The site on this mobilization protein from a Rhodospirillaceae bacterium poses a problem of mixed chemistry. Its helices expose aromatic and aliphatic side chains among charged and polar ones, so a binder must cover greasy surface without leaving nearby charges unpartnered.

The target sequence is: MDKTKRTSTIKAHVTRDEYDRLRADATRFNFTMSDYVRRIMTEFKIPQSVLNARAIVDLFKVSADLARLGNLFKMALNDEDFQKSYSDTAQVQKLINDIEKTRQCLFNQILDLSEKSKQHLAL

The starting binder is: NEMDKLIDADLEDQYEYQDTYIETLENQADKLKKKIKETDDKAKKKKYKAKLKETKARIKATKKRRKKTRKAIDKRVKKVKAS

Here is the predicted structure of the unmutated complex.
Amino acid sequence: MDKTKRTSTIKAHVTRDEYDRLRADATRFNFTMSDYVRRIMTEFKIPQSVLNARAIVDLFKVSADLARLGNLFKMALNDEDFQKSYSDTAQVQKLINDIEKTRQCLFNQILDLSEKSKQHLAL
Amino acid sequence: NEMDKLIDADLEDQYEYQDTYIETLENQADKLKKKIKETDDKAKKKKYKAKLKETKARIKATKKRRKKTRKAIDKRVKKVKAS
């Protein structure tokens, strides 16, 4: 497949001020508007604040999955048949507790990432 | 704003997780108390009493963490009202 052939179009609605700034920059660097926009898109690196935001969402998902697992173990502790089959409920109680501690650790890391994201965006 | 919603939702979920764990542990403590009363074997009774003591310690510790979670939730509600 010929990688250099341009067969696709991308549209984005922008404000007048955004358009005027892009046009001014393209003119200053002696690019057509199309060439300038394409260069920005191909050379653009996702800011660290966006990467931190994605990580934060993913960490919340992990925390929710851990909660779901811990709740299954709580149901097992209340199940009489499980208790007869697995006599040492203290290990299950410890696991439920360790899940909570892990979730607290994740929450603290999420707060730290959220603070770093605010600092990065302020630049 | 969207991040604040995720943080607040996770705190409420932490509280609920702690609350249901306390309920589970209290049910286990009640079962252990019954086993202690029904067991004549001295060695088994001692084992059940040790497990009950551990379970009660977990209840106390979890209630303490639940209180901290409640305070964190309340602090965020005040921050929203002040903004």

All structures here are computed, as is every verdict on whether a change helps, harms or preserves binding; nothing was measured.

In the starting model, the binder's first helix runs along the site. M3, L6, I7 and L11 meet a hydrophobic patch formed by target I56, F60, F107 and L111. Farther along, binder Y17 lies among target A67, G70, K74, I96, I99 and E100. The second helix contributes R58 and R65.

## Variant 1: positions 10, 13, 17 and 58

D10S/D13E/Y17F/R58D is expected to weaken the complex. Binder S10 gives up aspartate's hydrogen bond to target S63 and salt bridge to R103, although binder E13 now pairs with that arginine. F17 keeps most of tyrosine's packing but has no hydroxyl to bond to the target's I96 backbone. D58 hydrogen-bonds to target Q93. The lost polar contacts may outweigh the new ones, but no single change can be blamed.

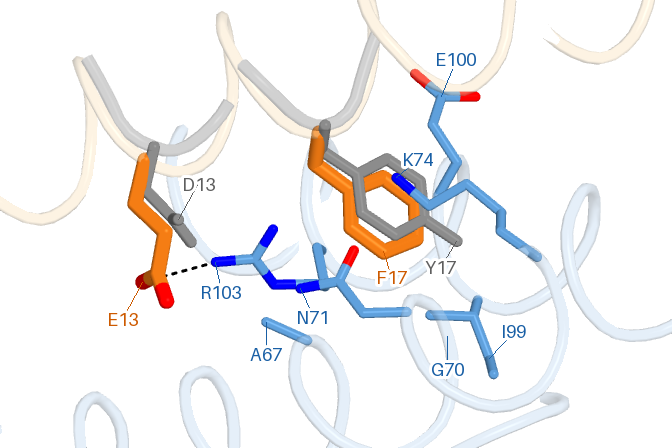
Y17F and D13E near target A67, K74, E100 and R103, with old side chains gray, new ones orange and target residues blue. These views use one predicted model apiece and draw its polar contacts as dashes; the discussion ignores those that don't recur across predictions.

## Variant 2: position 20

Relative to the best design so far, T20S gives a binder of about equal predicted affinity. Serine preserves the hydrogen bond to target K74, suggesting that threonine's methyl group adds little. The change is not kept.

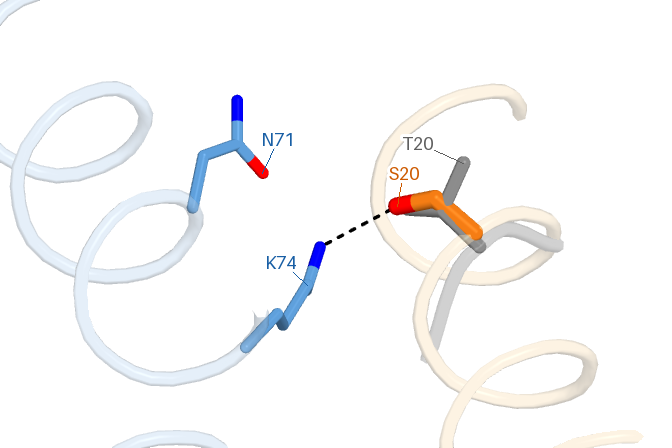
T20S beside target N71 and K74.

## Variant 3: positions 3, 7, 58 and 65

The interaction between the target and the M3S/I7L/R58H/R65L variant is predicted to suffer greatly. No reliable bound arrangement emerges, so only the old contacts offer clues. Serine shortens the side chain that lay on target I56, and leucine cannot reproduce binder R65's salt bridge to target E100.

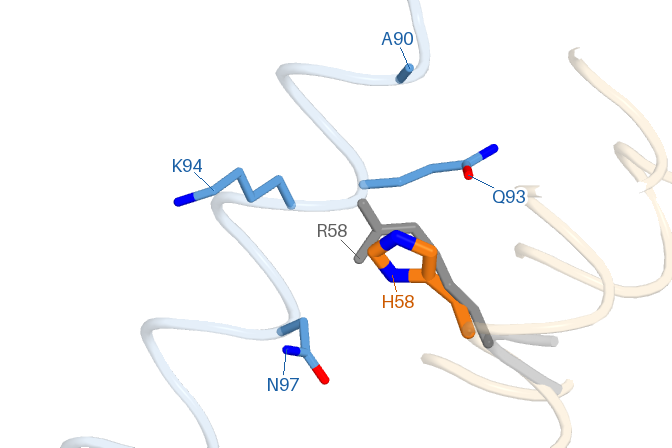
R58H near target Q93 and N97, with the variant superimposed on the earlier pose.

## Variant 4: position 10

D10R presumably makes the binder inferior to the best design so far. Arginine still lies against target F60 and F107, but the bonds to S63 and R103 vanish, and binder I7 slips off target F107 and L111. Placing a positive charge beside target R103 is a likely cause, and new hydrogen bonds from binder Q14 do not appear to compensate.

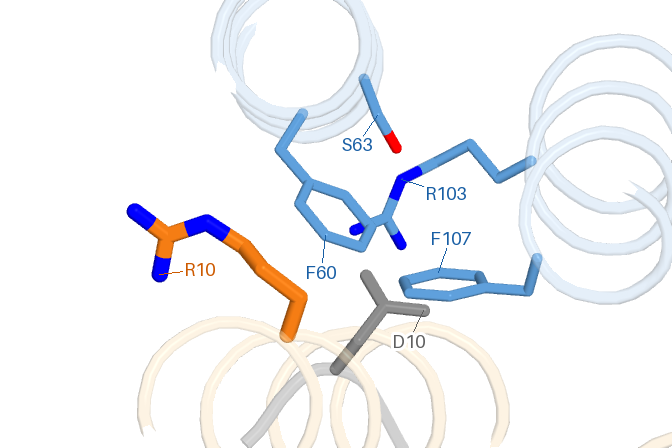
D10R among target F60, S63, R103 and F107.

## Variant 5: position 55

T55G is expected to leave the complex essentially unchanged. This second-helix threonine only grazes target Q93, and glycine makes no lasting contact, so there seems little to lose. T55 stays.

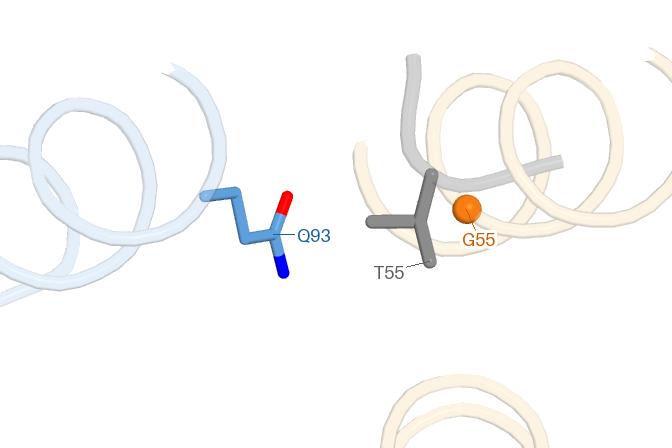
T55G near target Q93.

## Variant 6: position 7

Compared with the best design so far, I7D makes a far poorer binder in the prediction, with no dependable placement on the target. Isoleucine nestled against target F60, F107 and L111. A carboxylate there would have to shed water for nonpolar neighbors, which probably explains the result.

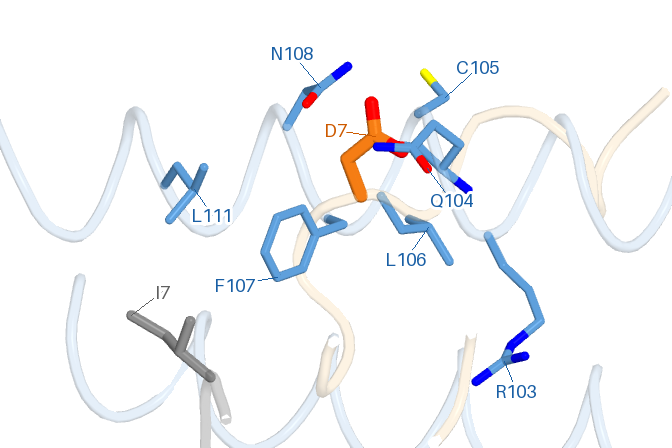
I7D near target F107 and L111, with the variant overlaid on the earlier pose.

## Variant 7: positions 17, 20, 21 and 58

For Y17M/T20V/Y21E/R58Q, the modelled interaction suffers badly, and how the partners would meet is uncertain. Both tyrosines lose their rings and their hydrogen bonds to the target backbone, while valine lacks the hydroxyl that engaged target K74. These losses in the middle of the interface cannot be weighed separately.

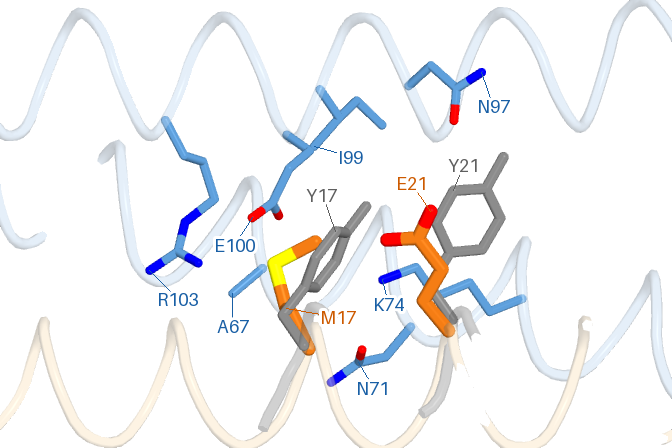
Y17M and Y21E near target A67, K74, I99 and E100.

## Variant 8: position 7

In terms of binding, I7V presumably leaves the binder on par with the best design so far. The shorter valine holds target F107 but lets go of F60 and L111, while binder M3 picks up target F60 and S114. Set beside I7D, this suggests that nonpolar character matters more than exact size. Isoleucine is retained.

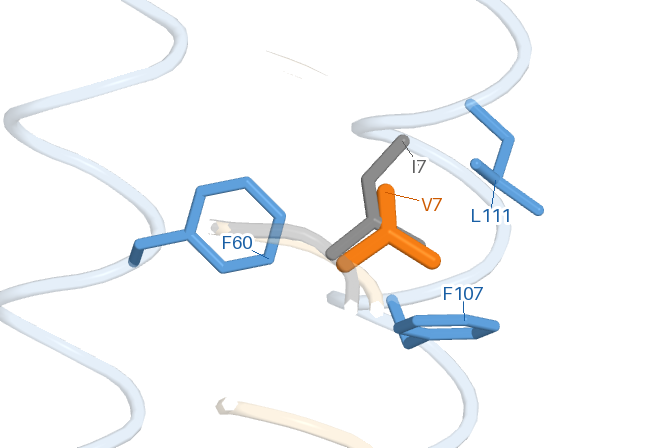
I7V facing target F60, F107 and L111.

## Variant 9: position 54

E54M is expected to weaken the complex severely. Neither glutamate nor methionine at this second-helix position touches the target consistently, so the contacts do not explain the result.

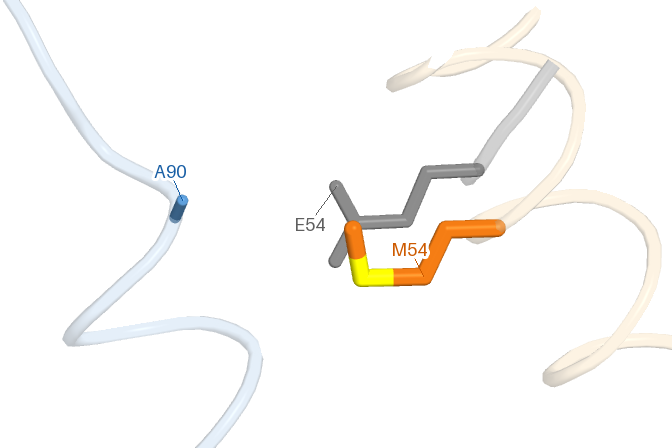
E54M with target A90.

## Variant 10: positions 7, 11, 17 and 54

Against the best design so far, I7M/L11F/Y17N/E54H yields a much poorer predicted binder, whose position on the target is unresolved. Asparagine is probably too short and polar to fill Y17's place, and the changes at 7 and 11 reshape the surface facing target F107. Position 54, sensitive on its own, may also contribute.

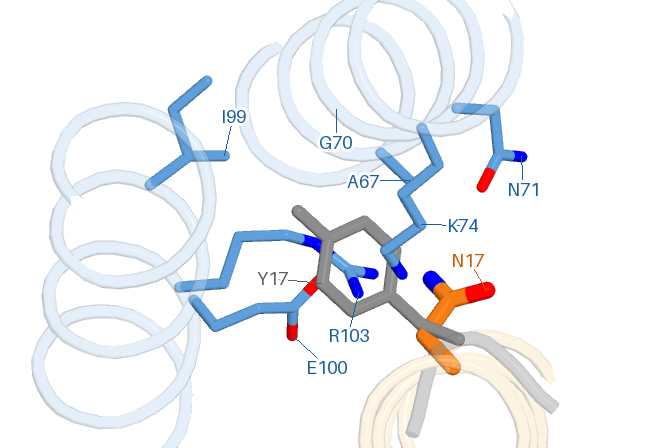
Y17N near target A67, G70, K74, I99 and E100.

## Variant 11: positions 3, 13, 18 and 21

With M3F/D13E/Q18E/Y21F, the computed interaction deteriorates sharply and no trustworthy complex forms. Binder Q18 had hydrogen-bonded to target E100, and glutamate would set like charges together there. F21 also lacks the hydroxyl that reached the target's Q93 backbone. Repulsion is a plausible culprit, though it is not tested alone.

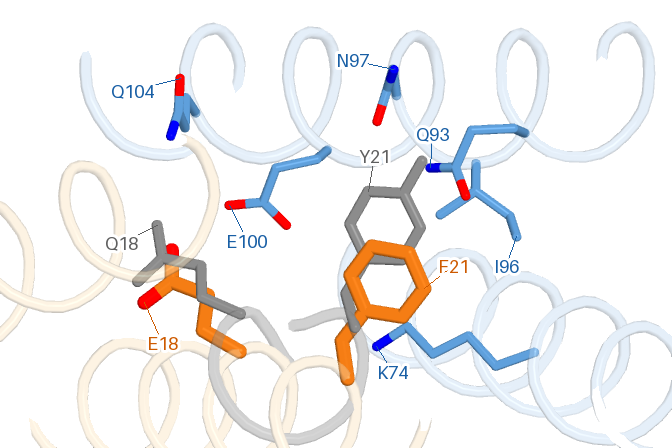
Y21F and Q18E near target K74, Q93, I96 and E100.

## Variant 12: position 65

R65Q presumably leaves the binder far inferior to the best design so far. Arginine reached from the second helix to hydrogen-bond with target N97 and to lie along and pair with E100. The shorter, neutral glutamine bonds to target Q104 instead, apparently a poor substitute for the salt bridge.

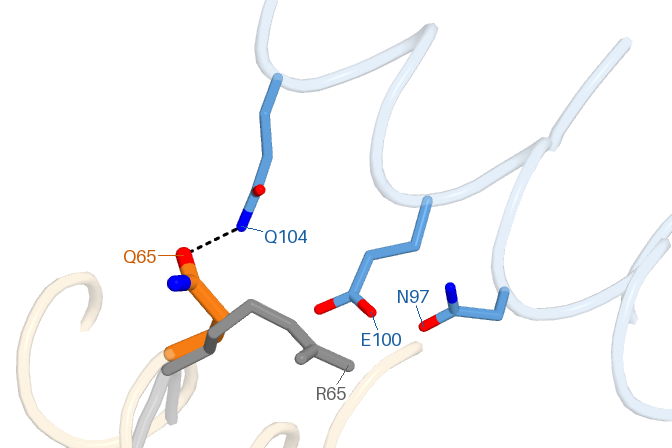
R65Q with target N97, E100 and Q104.

## Variant 13: positions 7, 14, 21 and 25

I7Q/Q14R/Y21F/L25F is expected to weaken the complex greatly, and the model finds no convincing fit. Q7 brings a polar amide to the hydrophobic patch, R14 adds positive charge near target R103, and F25 adds bulk beside target Q93. Any of these could contribute.

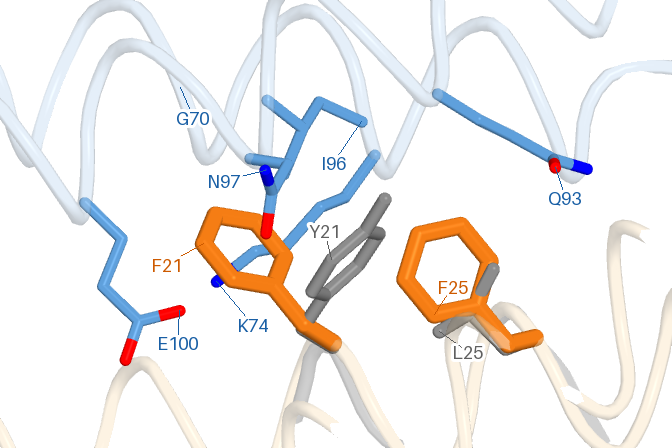
Y21F and L25F near target K74, Q93 and I96, with the variant placed on the earlier pose.

## Variant 14: position 65

Relative to the best design so far, R65Y makes a poorer predicted binder. Tyrosine merely brushes target E100 and Q104. Since both a large neutral ring and a neutral amide fall short, arginine's charge and reach seem to be what count.

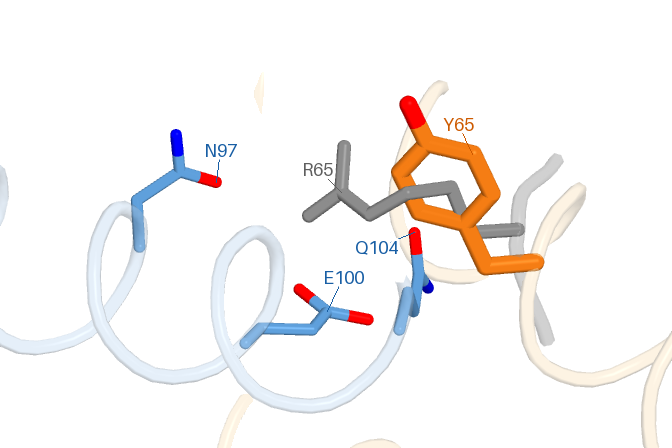
R65Y with target N97, E100 and Q104.

## Variant 15: position 21

The interaction between the target and the Y21A variant is predicted to benefit. Tyrosine rested on target K74 and I96 and bonded to the Q93 backbone, whereas alanine hardly reaches the target. Elsewhere, binder K31 now meets target Q83 and binder T55 hydrogen-bonds to target Q93, although binder R65 comes near the like-charged target K101. Removing the ring may let the helices settle more comfortably. Y21A is carried forward as the best design so far.

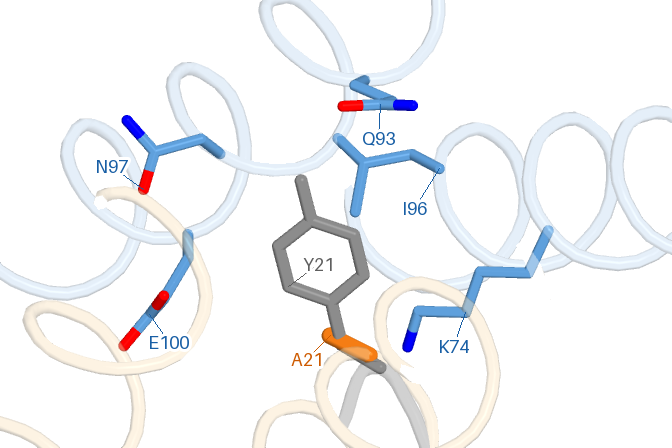
Y21A near target K74, Q93 and I96.

## Variant 16: positions 10, 13, 31 and 69

Added to Y21A, D10E/D13S/K31Q/T69S presumably makes the binder superior to the best design so far. E10 preserves aspartate's contacts, including those to target S63 and R103. S13 exchanges a salt bridge with target R103, present in the Y21A model, for a hydrogen bond. Binder Q31 and S69 hydrogen-bond to target Q83 and Q104, respectively. Binder Q14 closes onto target R103 and F107, while binder Q28 leaves target L77. A better-matched polar network may account for the gain, but credit belongs to the set, which is kept.

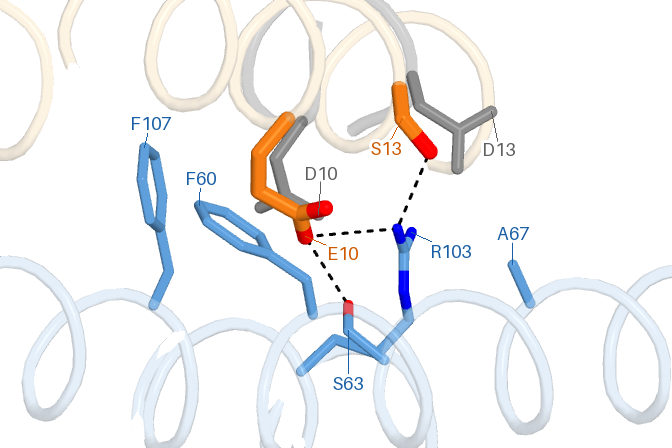
D10E and D13S near target F60, S63, R103 and F107.

## What this target wants

The best design overall is Y21A/D10E/D13S/K31Q/T69S, which has a confidently modelled interface and is predicted to bind better than the starting design.

Its sequence is: NEMDKLIDAELESQYEYQDTAIETLENQADQLKKKIKETDDKAKKKKYKAKLKETKARIKATKKRRKKSRKAIDKRVKKVKAS

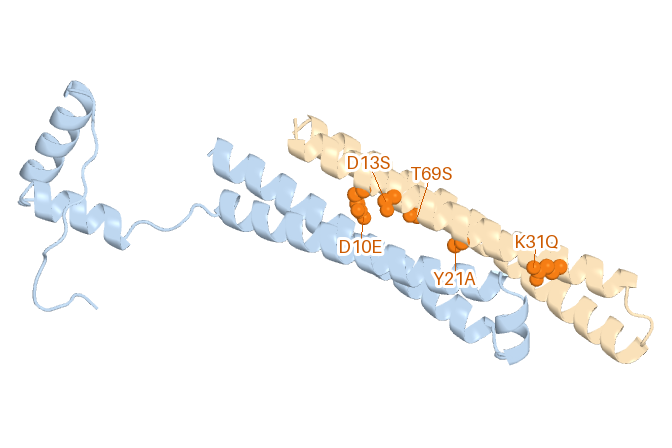
The whole final complex, with the target pale blue, the binder pale orange and side chains that differ from the start as orange spheres.

The predictions favor nonpolar cover for the target's hydrophobic patch: isoleucine or valine at binder position 7, supported by M3, L6 and L11. In the final model, second-helix I73, V77 and V80 also cover target F107 or L111, and binder R76 pairs with target D112 and E115, though none of these was varied.

They also favor complementary charges, with an acid at binder 10 for target R103 and arginine at binder 65 for target E100. Binder Y17 packs extensively in the middle and is worth keeping, although it was only changed alongside other residues. Either threonine or serine serves at 20, alanine is preferred to tyrosine at 21, and neutral hydrogen-bonding side chains at 13, 31 and 69 work as part of a set with E10.

The models argue against aspartate at 7, arginine at 10, neutral replacements at 65 and, for reasons that remain unclear, methionine at 54.